Reading the interface of a minibinder against a Burkholderia oxidoreductase

The starting design is a 64-residue minibinder with two helices, modelled against an NAD(P)-dependent oxidoreductase from Burkholderia cepacia. All structures and binding changes here come from computation, not measurement.

Target sequence: MNWPLSDVSYADQLAHVIERAIAAVRKTGVPRLLMAGGCGSLWFSPGVTVLESGHWPEQAVPIATSHAKAFAALRASDINWTYFSPPMQIDPGVRTGKFRLGGDDLVVDEQGKSWVSFEDYAVALVGELEKPAHERARFTIGY

Starting binder: QLTKKQKRKIKKMKKKMKEFNQMKKLVFEEFERRGIHDPEIINQALKPLKLMLIQGLPEVLFTD

A model of the two together, with the target as the first chain:
């Protein structure tokens, strides 16, 4: 089976999982769904998404397209969704608590690199769960 | 006998599982650091963590 390298089959599975999650939220009345999603639908530059930028390896395009499709499904729904897009790179590092949050635009540092540590990604994820700031919205992160 | 392609897939899967376990640990450490024990808040994290395991993380985002 091979999850991240399975092109079309993986893309179909993720879309189906998200559609089922939306339906489950409607049926149960759970107050919120937060998805840890992808960065492919973020604006890399005006009018150009990360997927369109040419920086995404061809083998990873089906996975990134599935994340963008999941985001579109959430945005079209009437549930209380939050979509947390990662930066382009997450690496082991340190917990600093010092990062920027963005909306639909990719966050890049002074060197043009879009990244955050695993530690600070977890800080931001838990922070959003503790104090919702992005209801029915997408946000992203970077240094 | 495993092929070269199969060995590369197993190595990527082990790396993704290690990253998922690290992210899960970091998330629960943050709950502990903040003193969050409310099951409704904690349960809201379970779905993103489960989806991260199911989806796999993009290789580009979690490479060394």
């Amino acid at each position: 089976m091979n999850w991240p390298l399975s092109d079309v089959s993986y893309a179909d599975q993720l879309a189906h999982v998200i559609e089922r999650a939306i339906a489950a939220v409607r049926k149960t009345g759970v107050p919120r769904l937060l998805m840890a999603g992808g960065c492919g639908s973020l604006w890399f530059s005006p009018g150009v998404t990360v997927l369109e930028s040419g920086h995404w390896p061809e083998q990873a395009v089906p996975i990134a397209t599935s994340h963008a499709k999941a985001f579109a499904a959430l945005r079209a729904s009437d549930i209380n969704w939050t979509y947390f897009s990662p930066p382009m790179q997450i690496d082991p590092g340190v917990r600093t608590g010092k990062f920027r949050l963005g909306g639909d635009d990719l966050v890049v540092d002074e060197q043009g690199k879009s990244w955050v540590s695993f530690e600070d990604y977890a800080v931001a994820l838990v922070g959003e769960l503790e104090k919702p700031a992005h209801e029915r919205a997408r946000f992203t992160i970077g240094y | 006998q495993l092929t070269k392609k199969q060995k590369r897939k197993i190595k990527k899967m082990k790396k993704k599982m290690k990253e998922f376990n690290q992210m899960k640990k970091l998330v629960f450490e943050e709950f502990e650091r903040r003193g969050i024990h409310d099951p409704e808040i904690i349960n809201q994290a379970l779905k993103p963590l489960k989806l991260m395991l199911i989806q796999g993380l993009p290789e580009v985002l979690f490479t060394d």

The binder's first helix lies along the target helix running from F118 to E130, making nonpolar contacts and two salt bridges. Its second helix crosses the target's L33 to A36 strand and reaches L14, V17 and H67. Each round modifies the incumbent, the best design so far, and is judged against it.

Round 1 tries E19->D, which is predicted to diminish binding sharply. Both side chains touch target F118, but the pose moves, and binder I41 and K47 lose target L129 and L33. The local contact does not explain why a slightly shorter acid costs so much.

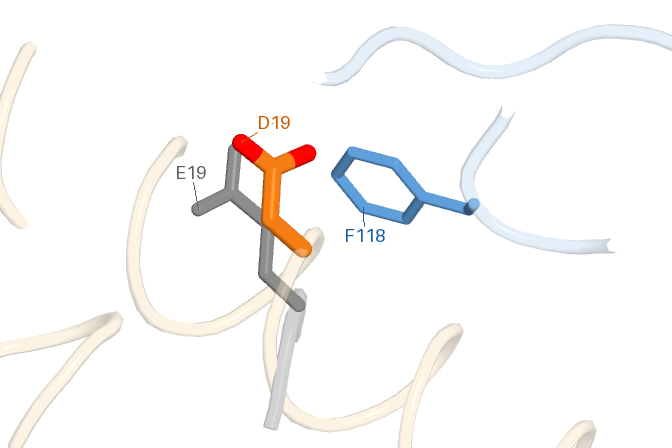
E19->D beside target F118, with the old side chain gray, the new one orange and the target blue. Throughout, dashed lines are the polar contacts of just the one model drawn; the description keeps to bonds found in a majority of the models.

In round 2, M23->W/L26->F is also predicted to diminish binding greatly. The original pair fits against target F118, E119, Y121 and A122, whereas the variant has no reliable placement. Two bigger rings may crowd this face, though neither can be blamed individually.

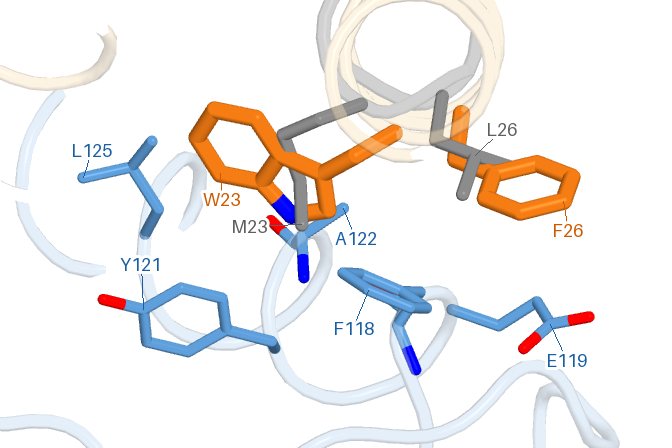
M23->W/L26->F near target F118, E119, Y121 and A122.

Round 3 brings K47->F and a predicted boost in binding. The lysine touched only target L33; in an adjusted pose, the phenylalanine also reaches V17, I18, A21 and M35. This patch is hydrophobic, so it plausibly prefers a ring to a charged chain. The variant becomes the incumbent.

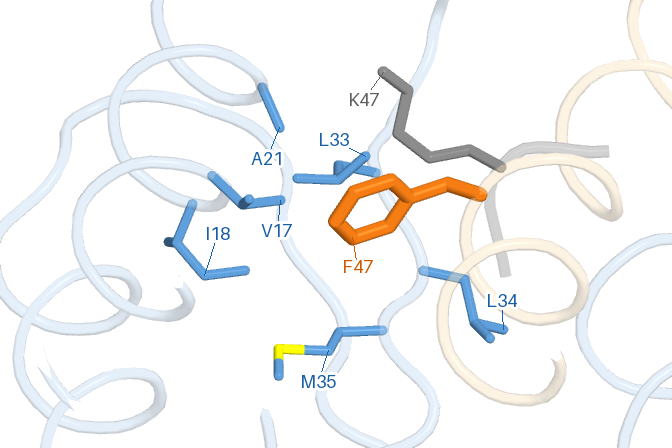
K47->F among target V17, I18, A21, L33 and M35.

R34->Y/E40->D, in round 4, is predicted to diminish binding severely, and the model cannot settle on a pose. Binder E40 had no consistent contact, but R34 hydrogen-bonded to the target's V123 backbone, leaned on V126 and paired with E130. Tyrosine cannot supply that salt bridge, making it the likelier cause, though both changed together.

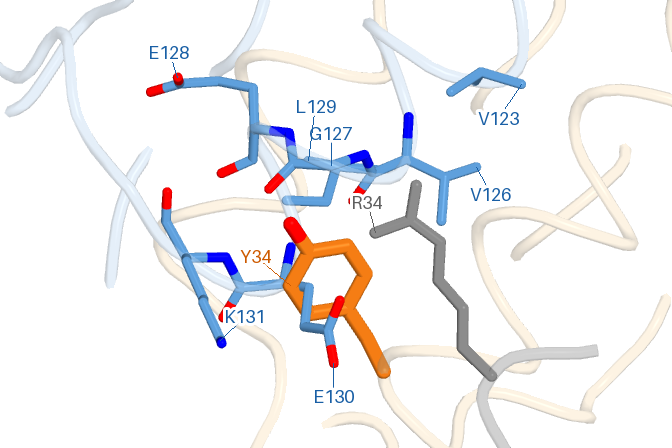
R34->Y overlaid on the earlier pose, near target V123, V126 and E130.

Round 5 tests Q44->L/P48->D, and predicted binding is greatly diminished. Binder position 44 trades target L129 for R32. The aspartate keeps the proline's contact with target L34 and hydrogen-bonds to the A36 backbone, but the binder shifts and F47 loses target V17 and I18. A charge in these nonpolar surroundings may be costly, although the leucine could contribute.

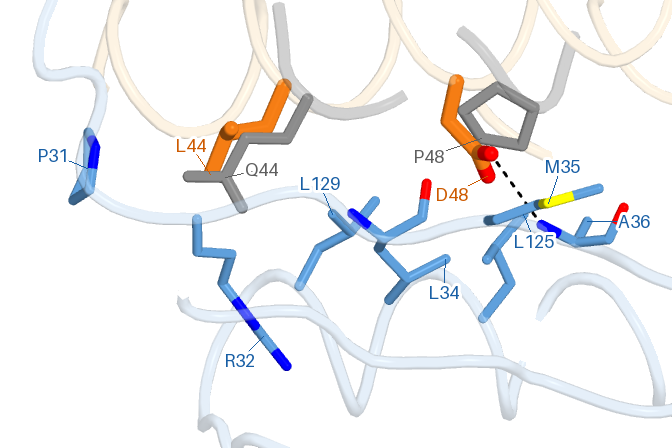
Q44->L/P48->D near target R32, L34, A36 and L129.

With L57->M/D64->N in round 6, predicted binding stays about level. The leucine rested on target F118, while the methionine only grazes I90 and Y121, and binder position 64 makes no lasting contact either way. The leucine's contact seems dispensable.

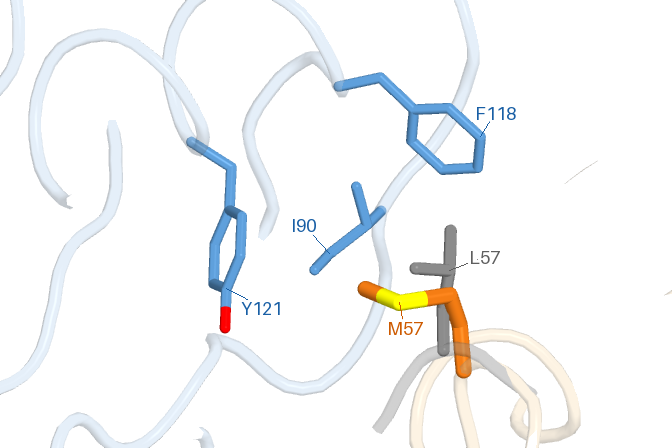
L57->M with target I90, F118 and Y121.

Round 7, L46->R, is predicted to leave binding essentially unchanged. Neither side chain engages the target, which probably explains why swapping a hydrophobic group for a charge matters so little. The incumbent stays.

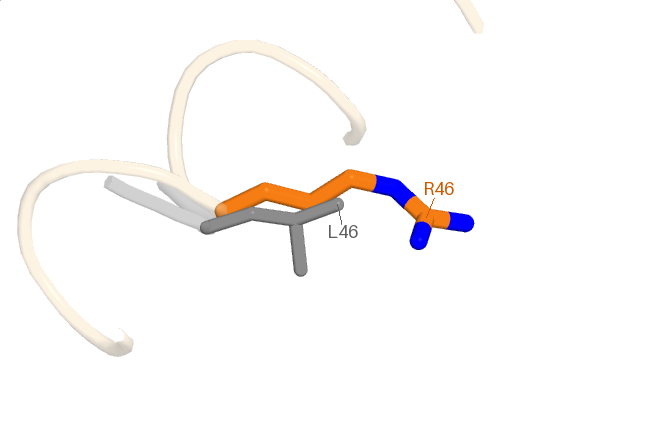
L46->R, with no target residue near enough to draw.

K4->P in round 8 likewise has little predicted effect on binding. Neither residue holds a target contact, though binder P58 slips off target P86. Proline disrupts helices, but is probably tolerated this near the chain's start.

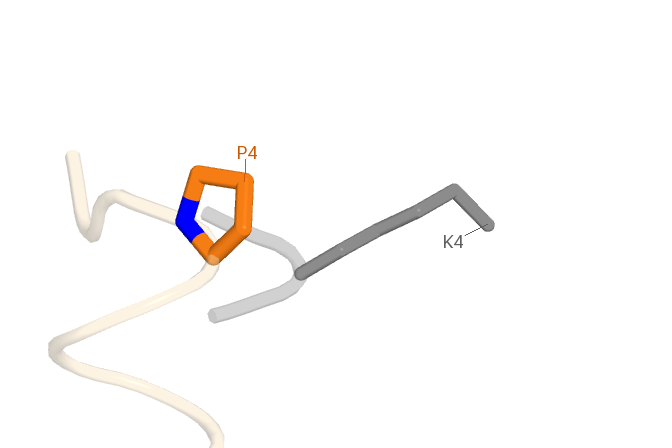
K4->P, with no target residue in drawing range.

Round 9 tests R34->Q, which is predicted to diminish binding. Glutamine only brushes target V126 and loses both the E130 salt bridge and the V123 backbone bond. The pose moves, and binder V27 also leaves V126. This single substitution suggests that the arginine's reach and charge help seat the first helix.

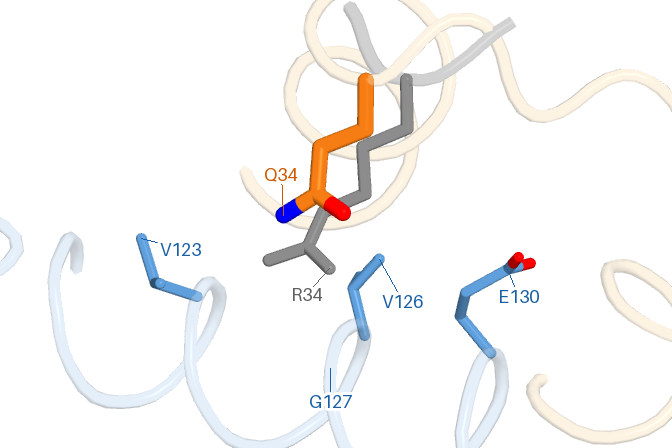
R34->Q facing target V123, V126 and E130.

For E30->S/R34->S in round 10, binding is predicted to diminish steeply, with no dependable pose. Binder E30 had paired with target R95 and lain against V123 and V126. Two short serines probably give up that packing and both salt bridges, though their shares of the loss are unknown.

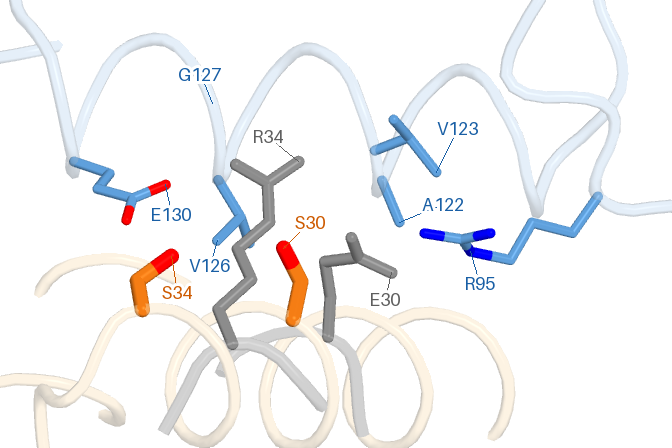
E30->S/R34->S superimposed on the earlier pose, near target R95, V123, V126 and E130.

Round 11 introduces Q22->Y, and predicted binding hardly moves. The tyrosine keeps the glutamine's contact with target F118 and adds packing and a hydrogen bond to E119, in a shifted pose. Those additions bring no evident benefit, for reasons the contacts do not reveal.

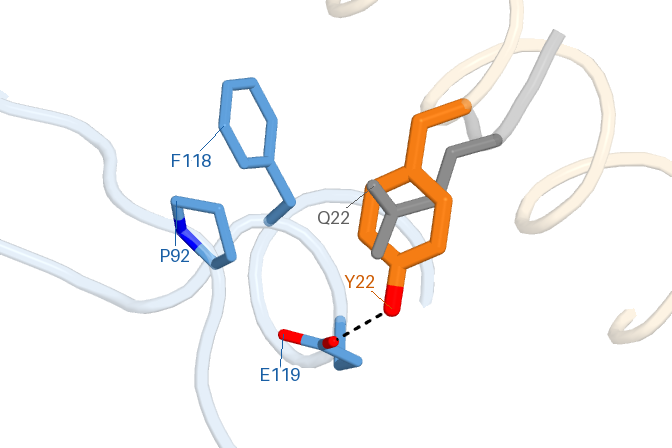
Q22->Y beside target F118 and E119.

In round 12, F31->L/P48->T is predicted to boost binding. The leucine keeps target V126 but gives up L129. Where proline sat against target L34 and A36, threonine hydrogen-bonds to the L34 backbone. The binder resettles, with E40 gaining target P31 and I54 gaining V17, while F47 loses V17, I18 and M35. A neutral polar group may suit the strand's backbone, and removing proline may relax the helix, but neither substitution is tested alone. Both pass into the new incumbent.

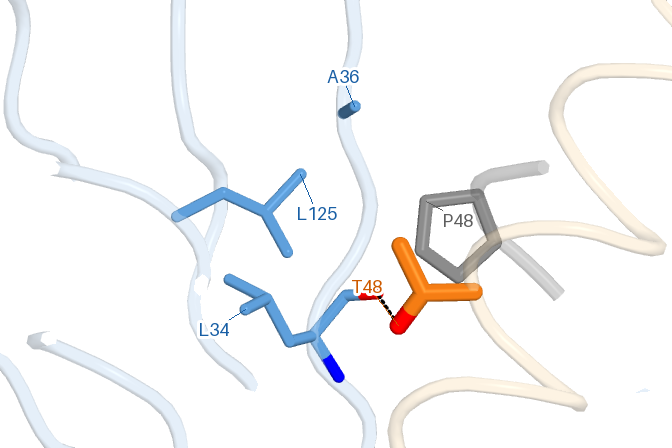
P48->T next to target L34, A36 and L125.

Round 13, K9->E/M23->F, gives no appreciable predicted change in binding. Binder position 9 loses its contact with target W3. The phenylalanine keeps target Y121 and A122 and exchanges F118 for L125. A ring can apparently fit at 23, so round 2 does not rule out aromatics there.

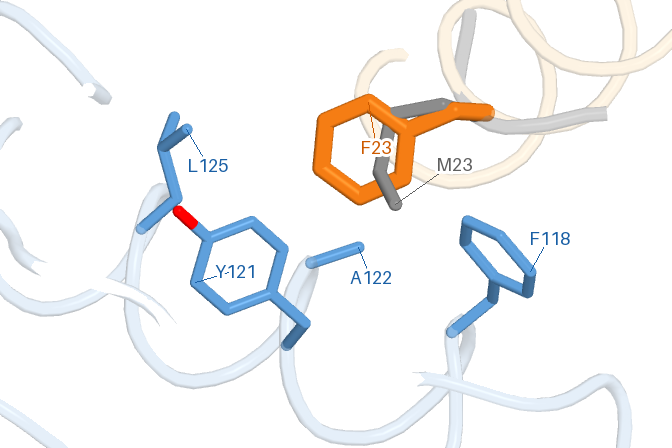
M23->F among target F118, Y121, A122 and L125.

E19->R/E59->Q, in round 14, is predicted to bind much like the incumbent. Arginine still touches target F118. Glutamine keeps the backbone bond to target G37 and packing on W56, A64 and H67, but drops hydrogen bonds to C39 and W56. Neither acid appears essential. Since long side chains of either charge serve at 19, length may be what the aspartate lacked.

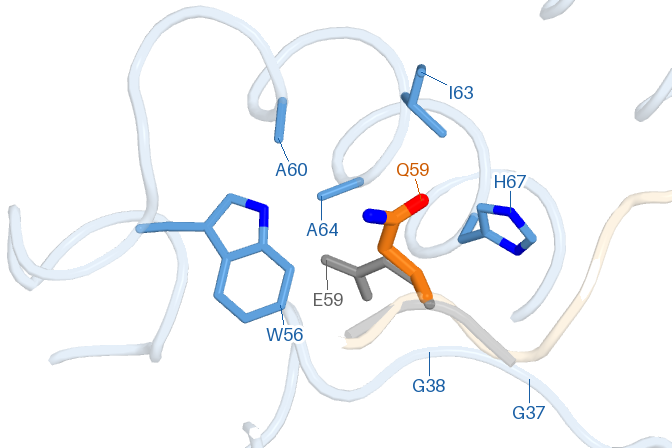
E59->Q near target G37, W56, A64 and H67.

Round 15 combines L46->R/P58->L for a predicted boost in binding. The arginine again has no steady partner. The proline lay against target P86 and Y121, whereas the leucine meets Y10 and Q13 in a new pose. Binder E59 and F62 also gain target Y10, as E59 leaves W56, A64 and H67. Because L46->R was neutral on an earlier incumbent, position 58 is the likelier source, perhaps through better helix geometry and packing on the tyrosine. Both substitutions are kept.

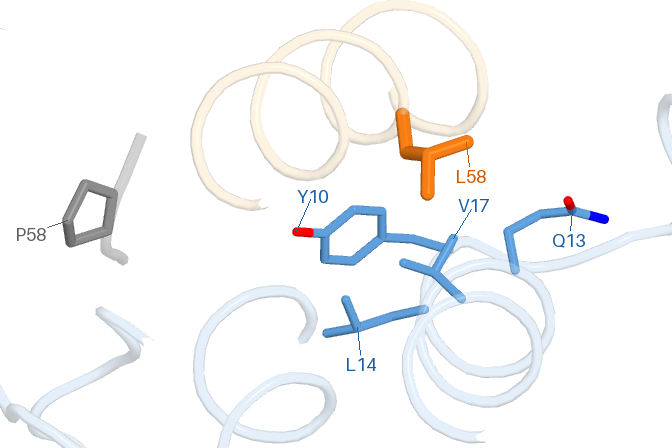
P58->L by target Y10, Q13, L14 and V17, with the old binder overlaid on the new pose.

Round 16 tries E30->Q, with predicted binding about the same. Glutamine gives up the salt bridge to target R95 but still lies against V123 and V126. Elsewhere, binder Q55 loses target L14 and its hydrogen bond to H67. Packing seems to matter more than charge at 30.

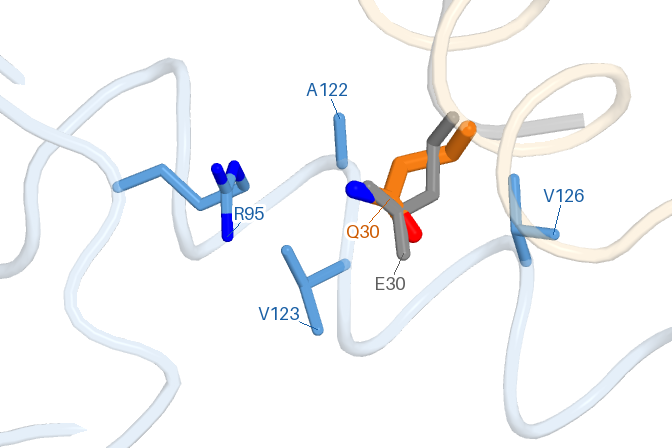
E30->Q with target R95, V123 and V126.

In round 17, R34->K/T48->L makes little difference to predicted binding. Lysine retains only the salt bridge to target E130, which fits the idea that positive charge is what counts at 34. Leucine replaces the threonine's backbone bond with packing on target L34, M35 and L125, so that bond appears replaceable. The two effects could also offset each other, and the incumbent stands.

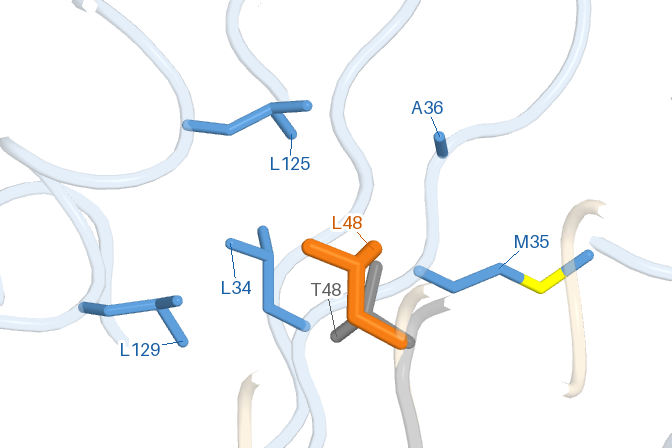
T48->L against target L34, M35 and L125.

The best design overall comes from round 15 and carries F31->L/L46->R/K47->F/P48->T/P58->L. It is predicted to bind far better than the start, with a confidently modelled interface.

Final binder: QLTKKQKRKIKKMKKKMKEFNQMKKLVFEELERRGIHDPEIINQARFTLKLMLIQGLLEVLFTD

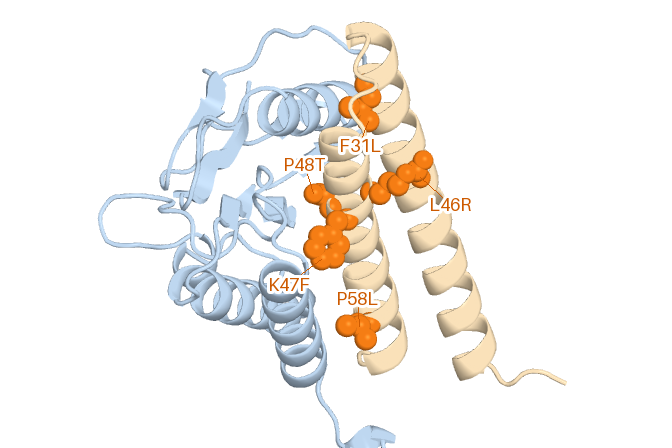
The final complex, with the target pale blue, the binder pale orange and changed side chains as orange spheres.

On the binder's first helix, the predictions favor a long, positive side chain at 34 facing target E130, and mostly nonpolar packing from 23, 26, 27 and 31 along the target's F118 to V126 face. Positions 19 and 30 appear to need length more than a particular charge.

On the second helix, they favor phenylalanine at 47 against target A21 and L33, an uncharged residue such as threonine or leucine at 48 beside target L34, and leucine at 58 joining binder F62 around target Y10. Binder L51, M52, I54 and Q55 fill out this face, though none was varied.

The changes predicted to be worth avoiding are removing the charge at 34, shortening 19 to aspartate, enlarging 23 and 26 together, and pairing aspartate at 48 with leucine at 44.